# A minibinder against a hemerythrin-like domain

## The starting design and its site

The starting design is a 63-residue minibinder that lays three helices against a mostly helical surface of its target, a hemerythrin-like domain-containing protein from Campylobacterota. All structures and effects on binding here are computed, and none has been measured.

Target sequence: MIKEFMTEDHRACDNLYAPVEEAIGQGDFEKALELFTPFKEAMLKHFAMEEEVLFPKMEEFIGGGEGPTYVMRMEHAQIRSILDQMGEAITAKDKQKALGFGETFMIMTQQHNMKEEQILYTMAENLPLDKEKILHNMQEVKI

Starting binder: MTRADLRGYERLWELLESFGDDGLSPSELKIIRRLLSQPGPTPEAFIREAARAYREIERERAQ

Modelled complex:
């Protein structure tokens, strides 16, 4: 339930990114920025659902500071930095930088998502969590 | 990637699905953290590292 919901959200974010990359490749920076804005918001909401709701509840059982969720939080910070830089490159109409940050984003996110989907969400499904409450609270998160 | 790597990866999943009553020890959680820290651009590389993590956990539990 948590695993399925969060995995589907990963795919939804991937689907929002694809047309951003296409617009950058075509040099259509007005369209790229228009599409980038809701894509970035979806990514940040995804991270907030984890950082504000899911991870704290998991950390009650597995610890936070030196455990598996710590790594995911650190990768979120790295991905946020890449998203900021991609947005700056799109605004500056710098195709080469935008495509370069886009490539870094894709690589980092594919690895990050795979680790969450295969390991972290499996752990979440098997901890004694109130999964319905967590799902509800995640969907109510505001950024 | 080998069949043994796939088997070890499946064993890690089984371990994660069954850790309910006793959980994972602090050292086992560090092994999982280390697995998650691996930079790996391919699913095959991740599967291989996951199988290694499982074998490390099993070795510690056998002590």
């Amino acid at each position: 339930m948590i695993k399925e919901f969060m995995t589907e959200d990963h795919r939804a974010c991937d689907n929002l990114y694809a047309p951003v990359e296409e617009a950058i490749g075509q040099g259509d920076f007005e369209k790229a920025l228009e599409l980038f804005t809701p894509f970035k918001e979806a990514m940040l909401k995804h991270f907030a659902m984890e950082e504000e709701v899911l991870f704290p509840k998991m950390e009650e059982f597995i610890g936070g500071g030196e455990g598996p969720t710590y790594v995911m939080r650190m990768e979120h910070a790295q991905i946020r930095s890449i998203l900021d830089q991609m947005g700056e490159a799109i605004t500056a109409k710098d195709k080469q930088k935008a495509l370069g940050f886009g490539e870094t984003f894709m690589i980092m996110t594919q690895q990050h998502n795979m680790k969450e989907e295969q390991i972290l969400y499996t752990m979440a499904e098997n901890l004694p969590l109130d999964k319905e409450k967590i799902l509800h609270n995640m969907q109510e998160v505001k950024i | 990637m080998t069949r043994a790597d796939l088997r070890g990866y499946e064993r890690l999943w089984e371990l994660l699905e069954s850790f309910g009553d006793d959980g994972l020890s602090p050292s086992e959680l560090k092994i999982i953290r280390r697995l998650l820290s691996q930079p790996g651009p391919t699913p095959e590389a991740f599967i291989r590292e996951a199988a290694r993590a499982y074998r490390e956990i099993e070795r510690e539990r056998a002590q």

Binder residues Leu16, Leu35, Leu36 and Phe46 converge on target Ile119. Along helix 1, Tyr9 and Trp13 meet target Gln118, while Phe19 lies against target Met123, Asn126 and Leu127. Helix 2 covers the area around target Pro68, and in the following loop the backbone of Gly40 hydrogen-bonds to target Gln111.

Every mutation is in the binder. Each mutant is made from the running best, initially the starting design, and compared with it.

## Helix 2 and the hydrophobic centre

Problem: What does p.Leu35Ser do in helix 2?

Solution: The mutant ranks far worse. Leu35 rests on target Ile119, and with serine no reliable binding pose emerges. A small polar side chain probably makes a poor partner for this hydrophobic spot.

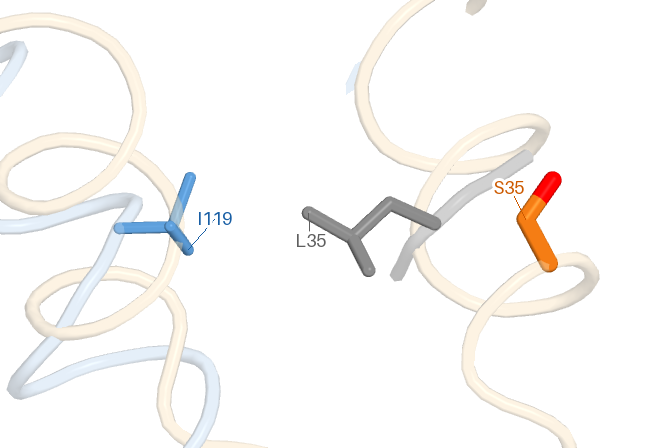
Mutation p.Leu35Ser is overlaid on the earlier pose beside target Ile119, with the old side chain gray, the new one orange and the target blue. Throughout, dashed lines are the polar contacts of just the one model drawn; only those that persist from model to model count as bonds in the text.

Problem: How does p.Arg33Leu, on the same helix, fare?

Solution: Predicted binding is reduced. Arg33 hydrogen-bonds to the backbone of target Glu66 and lies along target Gly67, Tyr70 and Val71. Leucine's side chain cannot make that bond, but the mutant's placement is too uncertain to establish this as the cause.

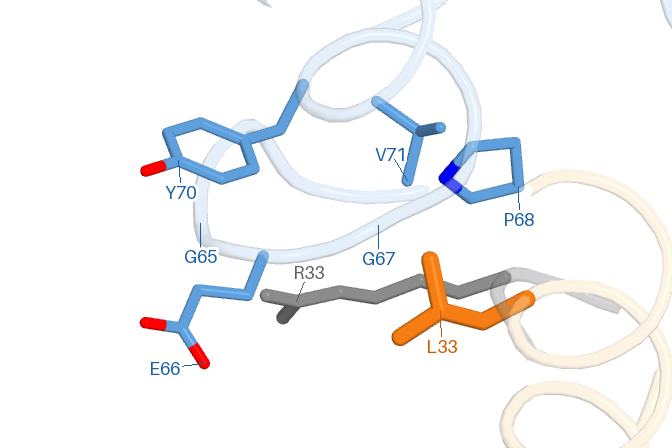
Mutation p.Arg33Leu is shown with target Glu66, Gly67, Tyr70 and Val71.

Problem: What follows from p.Leu24Arg in the first loop plus p.Leu36Arg in helix 2?

Solution: The pair comes out far behind in the prediction, with no dependable pose. Leu24 only grazes target Met123, whereas Leu36 nestles among target Pro68, Val71, Met72, Lys115 and Ile119. Burying a positive charge beside that lysine is a plausible cost, although neither mutation is tested alone.

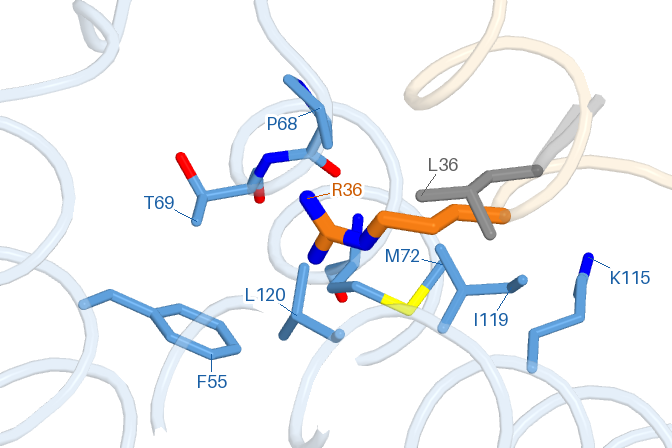
Mutation p.Leu36Arg is overlaid on the earlier pose among target Pro68, Met72, Lys115 and Ile119.

Problem: How do the aromatic replacements p.Leu16Tyr, in helix 1, and p.Leu24Phe rank together?

Solution: They rank far worse, and the complex cannot be modelled with confidence. Leu16 normally touches target Ile119, where a larger ring with a polar tip may fit badly. The change at binder position 24 could also contribute.

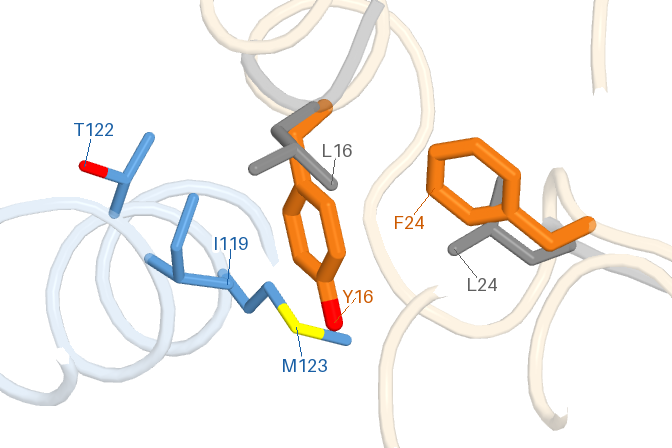
Mutations p.Leu16Tyr and p.Leu24Phe are overlaid on the earlier pose near target Ile119, Thr122 and Met123.

## Helix 3 and the loop before it

Problem: What happens when p.Leu35Ala accompanies p.Phe46Glu in helix 3?

Solution: The combination is predicted to be strongly deleterious. Both original residues contact target Ile119, and Phe46 also covers target Met114 and Lys115. The mutant has no trustworthy pose, perhaps because it removes nonpolar surface while bringing a charge into the hydrophobic centre.

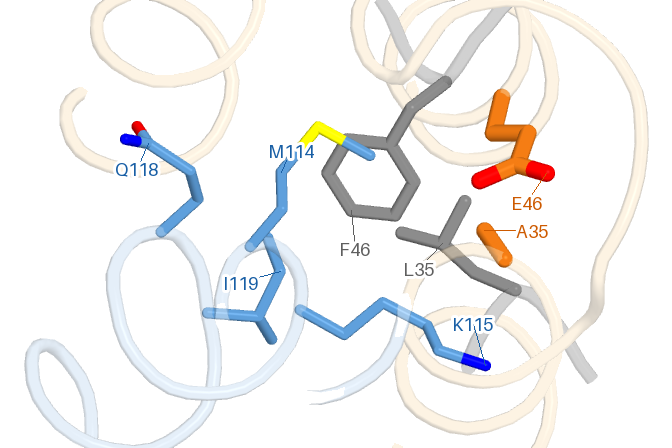
Mutations p.Phe46Glu and p.Leu35Ala are overlaid on the earlier pose with target Met114, Lys115, Gln118 and Ile119.

Problem: What about the loop mutation p.Gln38Ile together with p.Phe46Arg?

Solution: Predicted binding is greatly reduced, and the binder's position is unresolved. Gln38 only brushes target Lys115, so losing the well-packed Phe46 ring seems the likelier cause. Both charges at position 46 fare badly, though each comes with another mutation.

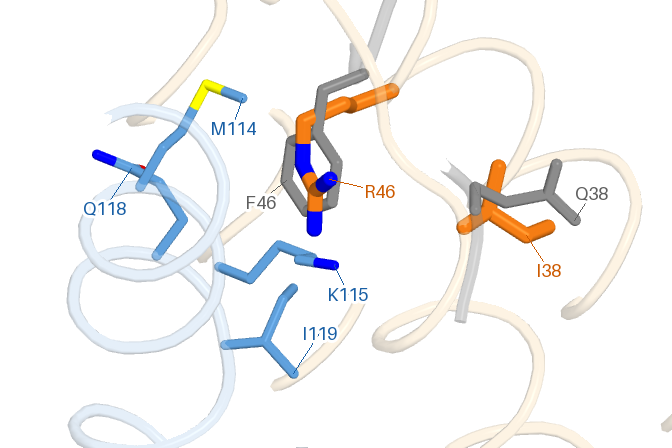
Mutations p.Phe46Arg and p.Gln38Ile are overlaid on the earlier pose near target Met114, Lys115 and Ile119.

Problem: What is the effect of p.Pro39Ser in that loop?

Solution: It is expected to hurt a great deal. Pro39 has no lasting contact with the target, so contacts do not explain why the mutant lacks a reliable pose. Proline's rigidity may help to shape the loop.

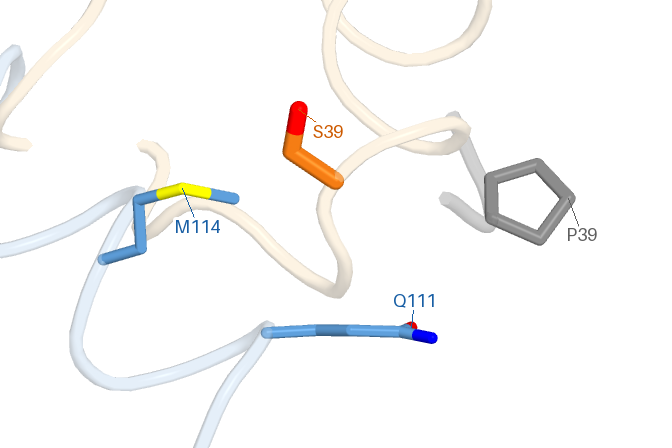
Mutation p.Pro39Ser is overlaid on the earlier pose with target Gln111 and Met114.

## Helix 1 and its neighbours

Problem: How does p.Trp13Ile in helix 1 compare?

Solution: It comes out far ahead in the prediction and becomes the running best. Isoleucine sits against target Gln118, just as tryptophan does, so the contacts leave the gain unexplained. A more compact hydrophobic side chain may be easier to accommodate here.

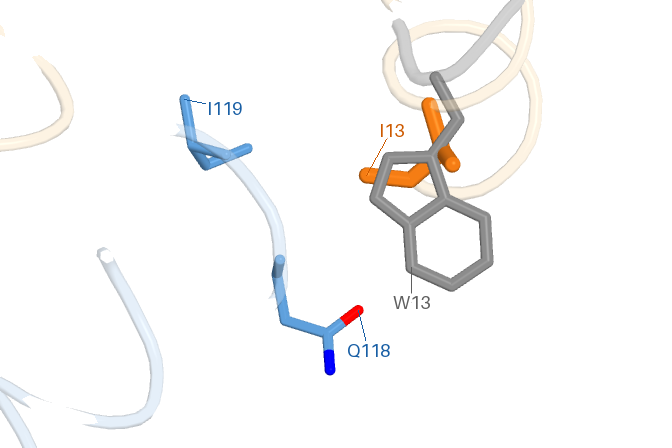
Mutation p.Trp13Ile is shown beside target Gln118 and Ile119.

Problem: With Ile13 carried forward, what do p.Phe19Tyr in helix 1 and p.Leu36Trp do?

Solution: This mutant ranks far worse and yields no convincing complex. Tyrosine adds a hydroxyl where Phe19 meets target Met123, Asn126 and Leu127. Tryptophan may overfill the space Leu36 occupies between target Pro68, Met72 and Ile119, but the two effects cannot be separated.

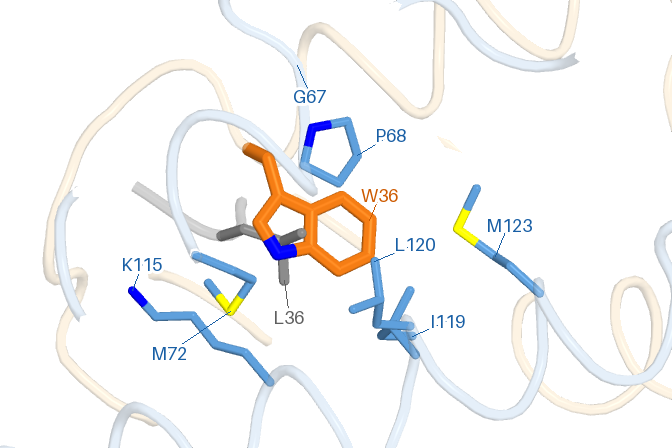
Mutation p.Leu36Trp is shown among target Pro68, Met72, Lys115 and Ile119.

Problem: What results from p.Gly20Gln in helix 1 with p.Phe46Ile?

Solution: Predicted binding is sharply reduced. Gly20 skims target Asn126, and glutamine adds only faint contact with target Leu127 and Pro128. Ile46 keeps target Met114 and Lys115 but loses Ile119, suggesting that position 46 needs reach as well as hydrophobicity. Gln20 may share the blame.

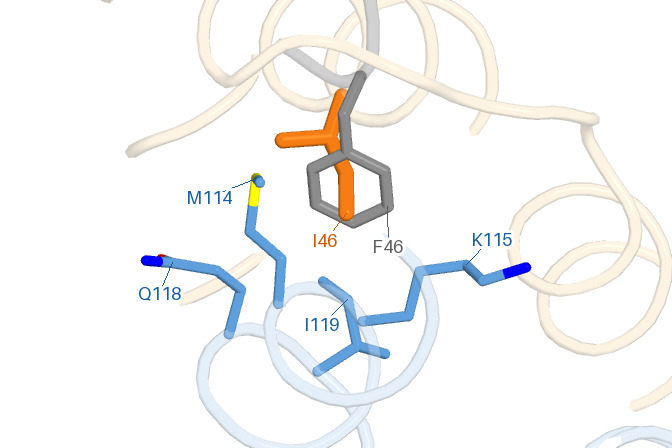
Mutation p.Phe46Ile is shown with target Met114, Lys115, Gln118 and Ile119.

Problem: How does p.Pro43Ala, early in helix 3, fare?

Solution: It falls far behind in the prediction. Pro43 leans on target Met114, while the alanine mutant cannot be placed reliably. Proline may both supply that contact and set the start of the helix.

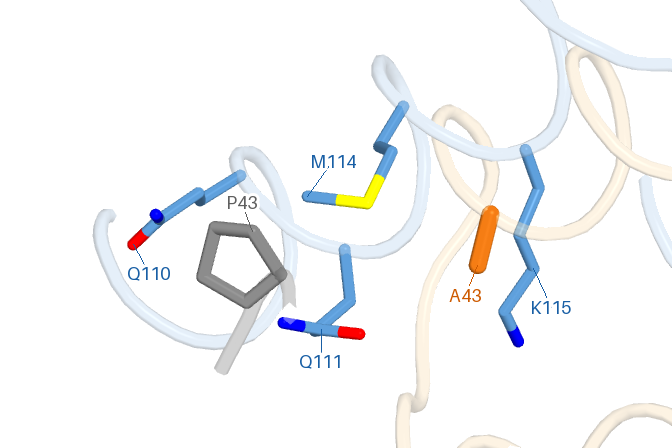
Mutation p.Pro43Ala is overlaid on the earlier pose near target Gln111, Met114 and Lys115.

Problem: What does removing a charge from helix 1 with p.Glu17Ala do?

Solution: It is expected to hurt. Glu17 lightly touches target Thr122 and Asn126. Ala17 makes a backbone hydrogen bond to that asparagine, and binder Pro41 gains contact with target Gln111. These gains do not explain the result, and they show that added contacts need not improve a design.

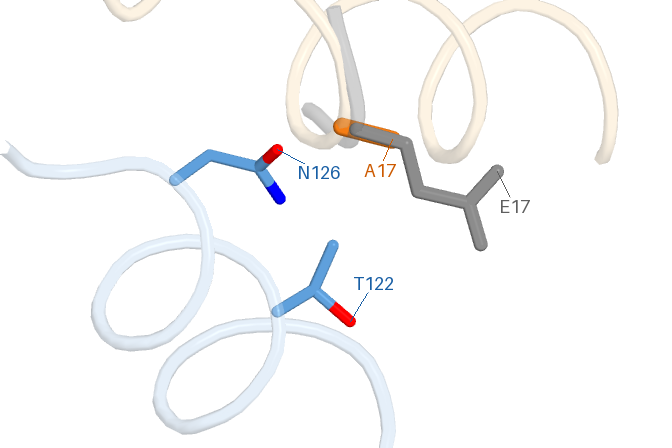
Mutation p.Glu17Ala is shown beside target Thr122 and Asn126.

Problem: What is predicted for p.Leu16Ser combined with p.Ile32Leu in helix 2?

Solution: The pair ranks far worse, with no settled pose. In the running best, Leu16 contacts target Ile119 and Met123, and Ile32 contacts target Pro68. Serine probably leaves hydrophobic surface uncovered, though the altered branching at position 32 may matter too.

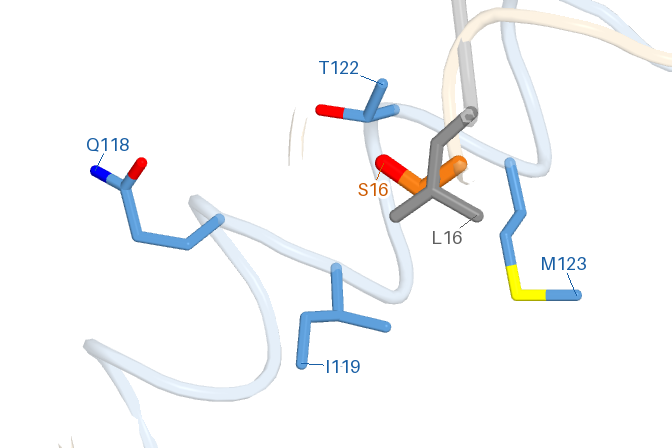
Mutation p.Leu16Ser is shown with target Gln118, Ile119, Thr122 and Met123.

## Helix 2 and its flanking loops

Problem: What if p.Ile32Leu is instead paired with p.Leu29Phe on the same helix?

Solution: The mutant is predicted to be deleterious. Phe29 retains leucine's contacts with target Ile62 and Pro68 and extends to target Gly63, Glu66 and Gly67. Leu32, however, only grazes target Pro68 and Met123. Despite some gains elsewhere, binder Phe19 loses target Leu127 and binder Arg33 loses target Val71, so the new packing may come at the expense of the existing fit.

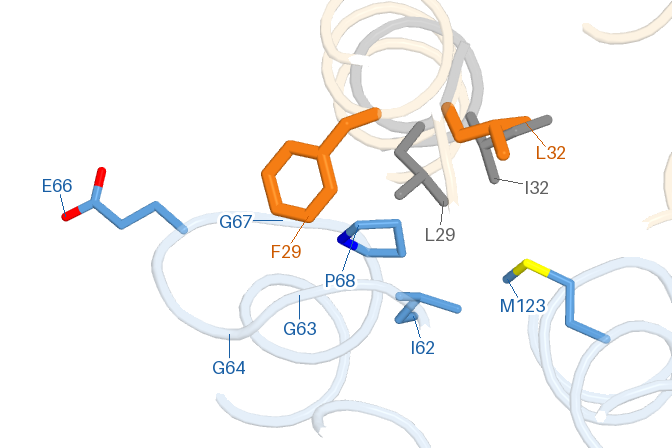
Mutations p.Leu29Phe and p.Ile32Leu are shown with target Ile62, Glu66, Gly67, Pro68 and Met123.

Problem: How does p.Ile32Tyr perform alone?

Solution: It comes out far behind in the prediction. Tyrosine trades target Pro68 for target Ile119, and a new salt bridge from binder Lys30 to target Glu66 does not compensate. Both leucine and tyrosine loosen this position's hold on Pro68, suggesting that isoleucine's shape suits the proline ring.

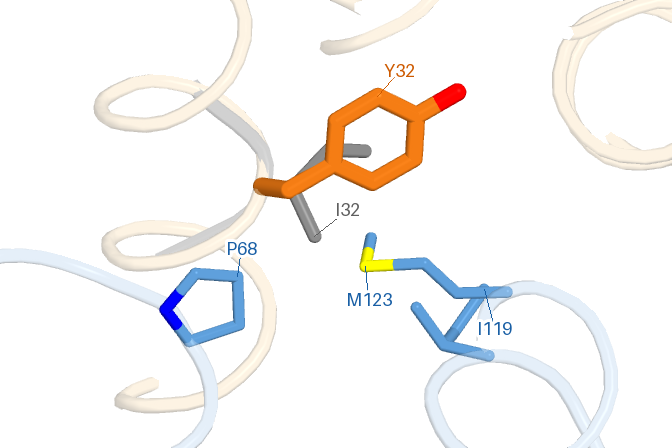
Mutation p.Ile32Tyr is shown among target Pro68, Ile119 and Met123.

Problem: What do p.Arg33Ala and the loop mutation p.Gly40His do together?

Solution: Predicted binding is improved, and both join the running best. Arg33, by now without its hydrogen bond, lies along target Glu66, Gly67, Tyr70 and Val71, whereas alanine tucks against target Gly67 and Pro68. His40 keeps the backbone bond to target Gln111 and adds packing against target Met114 and Lys115.

Elsewhere, binder Ser37 gains target Val71, while binder Pro43 and Phe46 lose target Met114 and Lys115, respectively. Alanine may allow a closer approach than arginine or leucine, or histidine may supply the benefit.

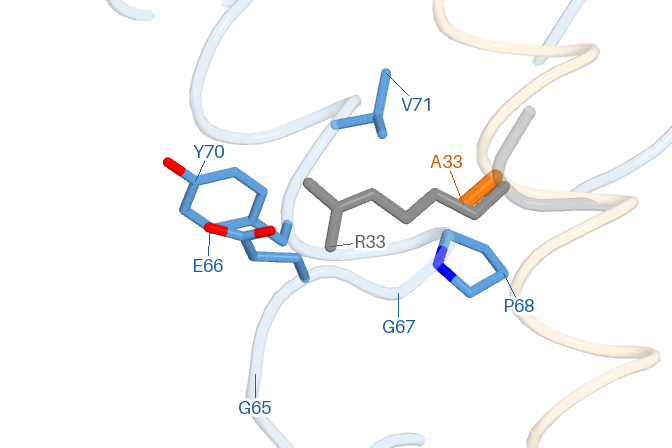
Mutation p.Arg33Ala is shown with target Glu66, Gly67, Pro68, Tyr70 and Val71.

Problem: What follows from p.Gly23Pro in the first loop plus p.Leu35Phe?

Solution: The pair is expected to help and is carried into the running best. Neither glycine nor proline at position 23 holds a steady target contact, and Phe35 meets target Ile119 as leucine does. Binder Phe46 regains target Lys115, while binder Leu36 loses target Met72 and binder Gln38 loses a backbone bond to that lysine. The contacts give no clear explanation, though a stiffer loop or fuller coverage of Ile119 could be responsible.

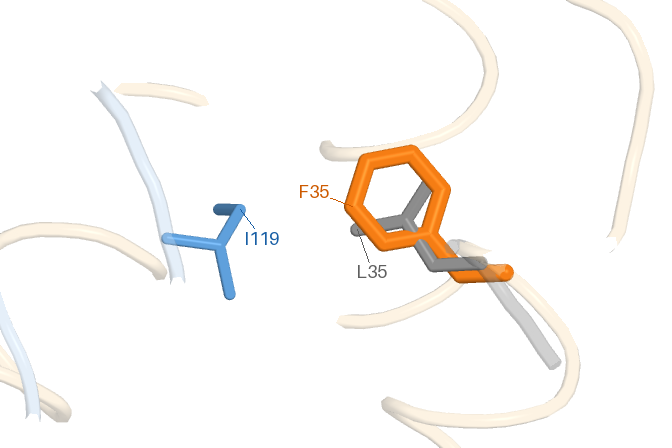
Mutation p.Leu35Phe is shown beside target Ile119.

Problem: What does p.His40Asp do in the loop after helix 2?

Solution: It ranks far worse and is not kept. The backbone bond from His40 to target Gln111 gives way to a glancing contact, and binder Ser37 loses target Val71. Since glycine and histidine both support that bond, the short, charged aspartate may shift the loop.

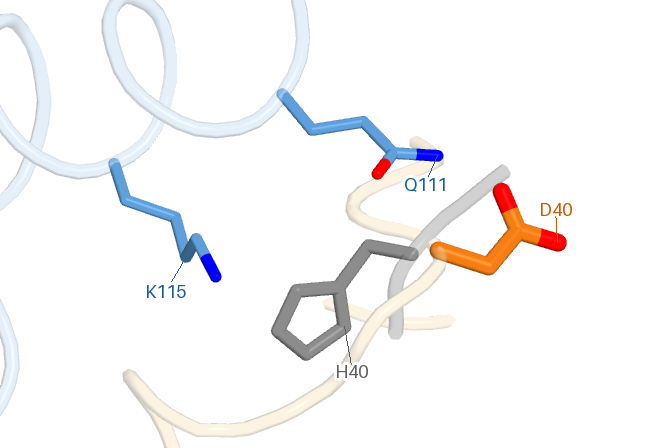
Mutation p.His40Asp is shown with target Gln111 and Lys115.

## The whole interface

The overall best design carries p.Trp13Ile, p.Gly23Pro, p.Arg33Ala, p.Leu35Phe and p.Gly40His. It ranks far better than the start, and its interface is predicted with confidence.

Final binder: MTRADLRGYERLIELLESFGDDPLSPSELKIIARFLSQPHPTPEAFIREAARAYREIERERAQ

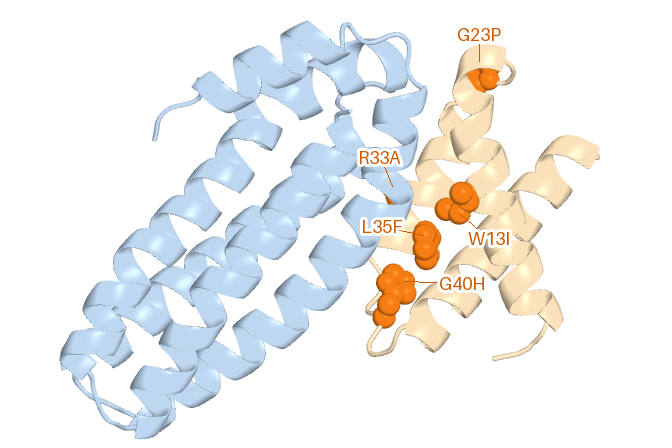
The final complex shows the target in pale blue and the binder in pale orange, with side chains that differ from the start as orange spheres.

The predictions favor a hydrophobic cluster around target Ile119, built from binder Leu16, Phe35, Leu36 and Phe46. Position 35 accommodates leucine or phenylalanine, while serine there is strongly disfavored. Mutants with charges at 36 or 46, isoleucine at 46, serine at 16, or large rings at 16 or 36 all rank far worse, although each also carries another mutation.

Around target Gly67 and Pro68, the favored binder residues are aliphatic: Leu29, Ile32 and a small Ala33, the last tested only alongside His40. Tyrosine at 32 and leucine at 33 are expected to hurt. On helix 1, isoleucine is much preferred to tryptophan at 13, and glutamate to alanine at 17. Binder Tyr9 hydrogen-bonds to target Gln118, binder Phe19 covers target Ile62 and Leu127, and binder Gly20 bonds backbone to backbone with target Asn126.

The predictions also favor keeping binder Pro39 and Pro43 and preserving the backbone bond from position 40 to target Gln111, which histidine and glycine support and aspartate does not.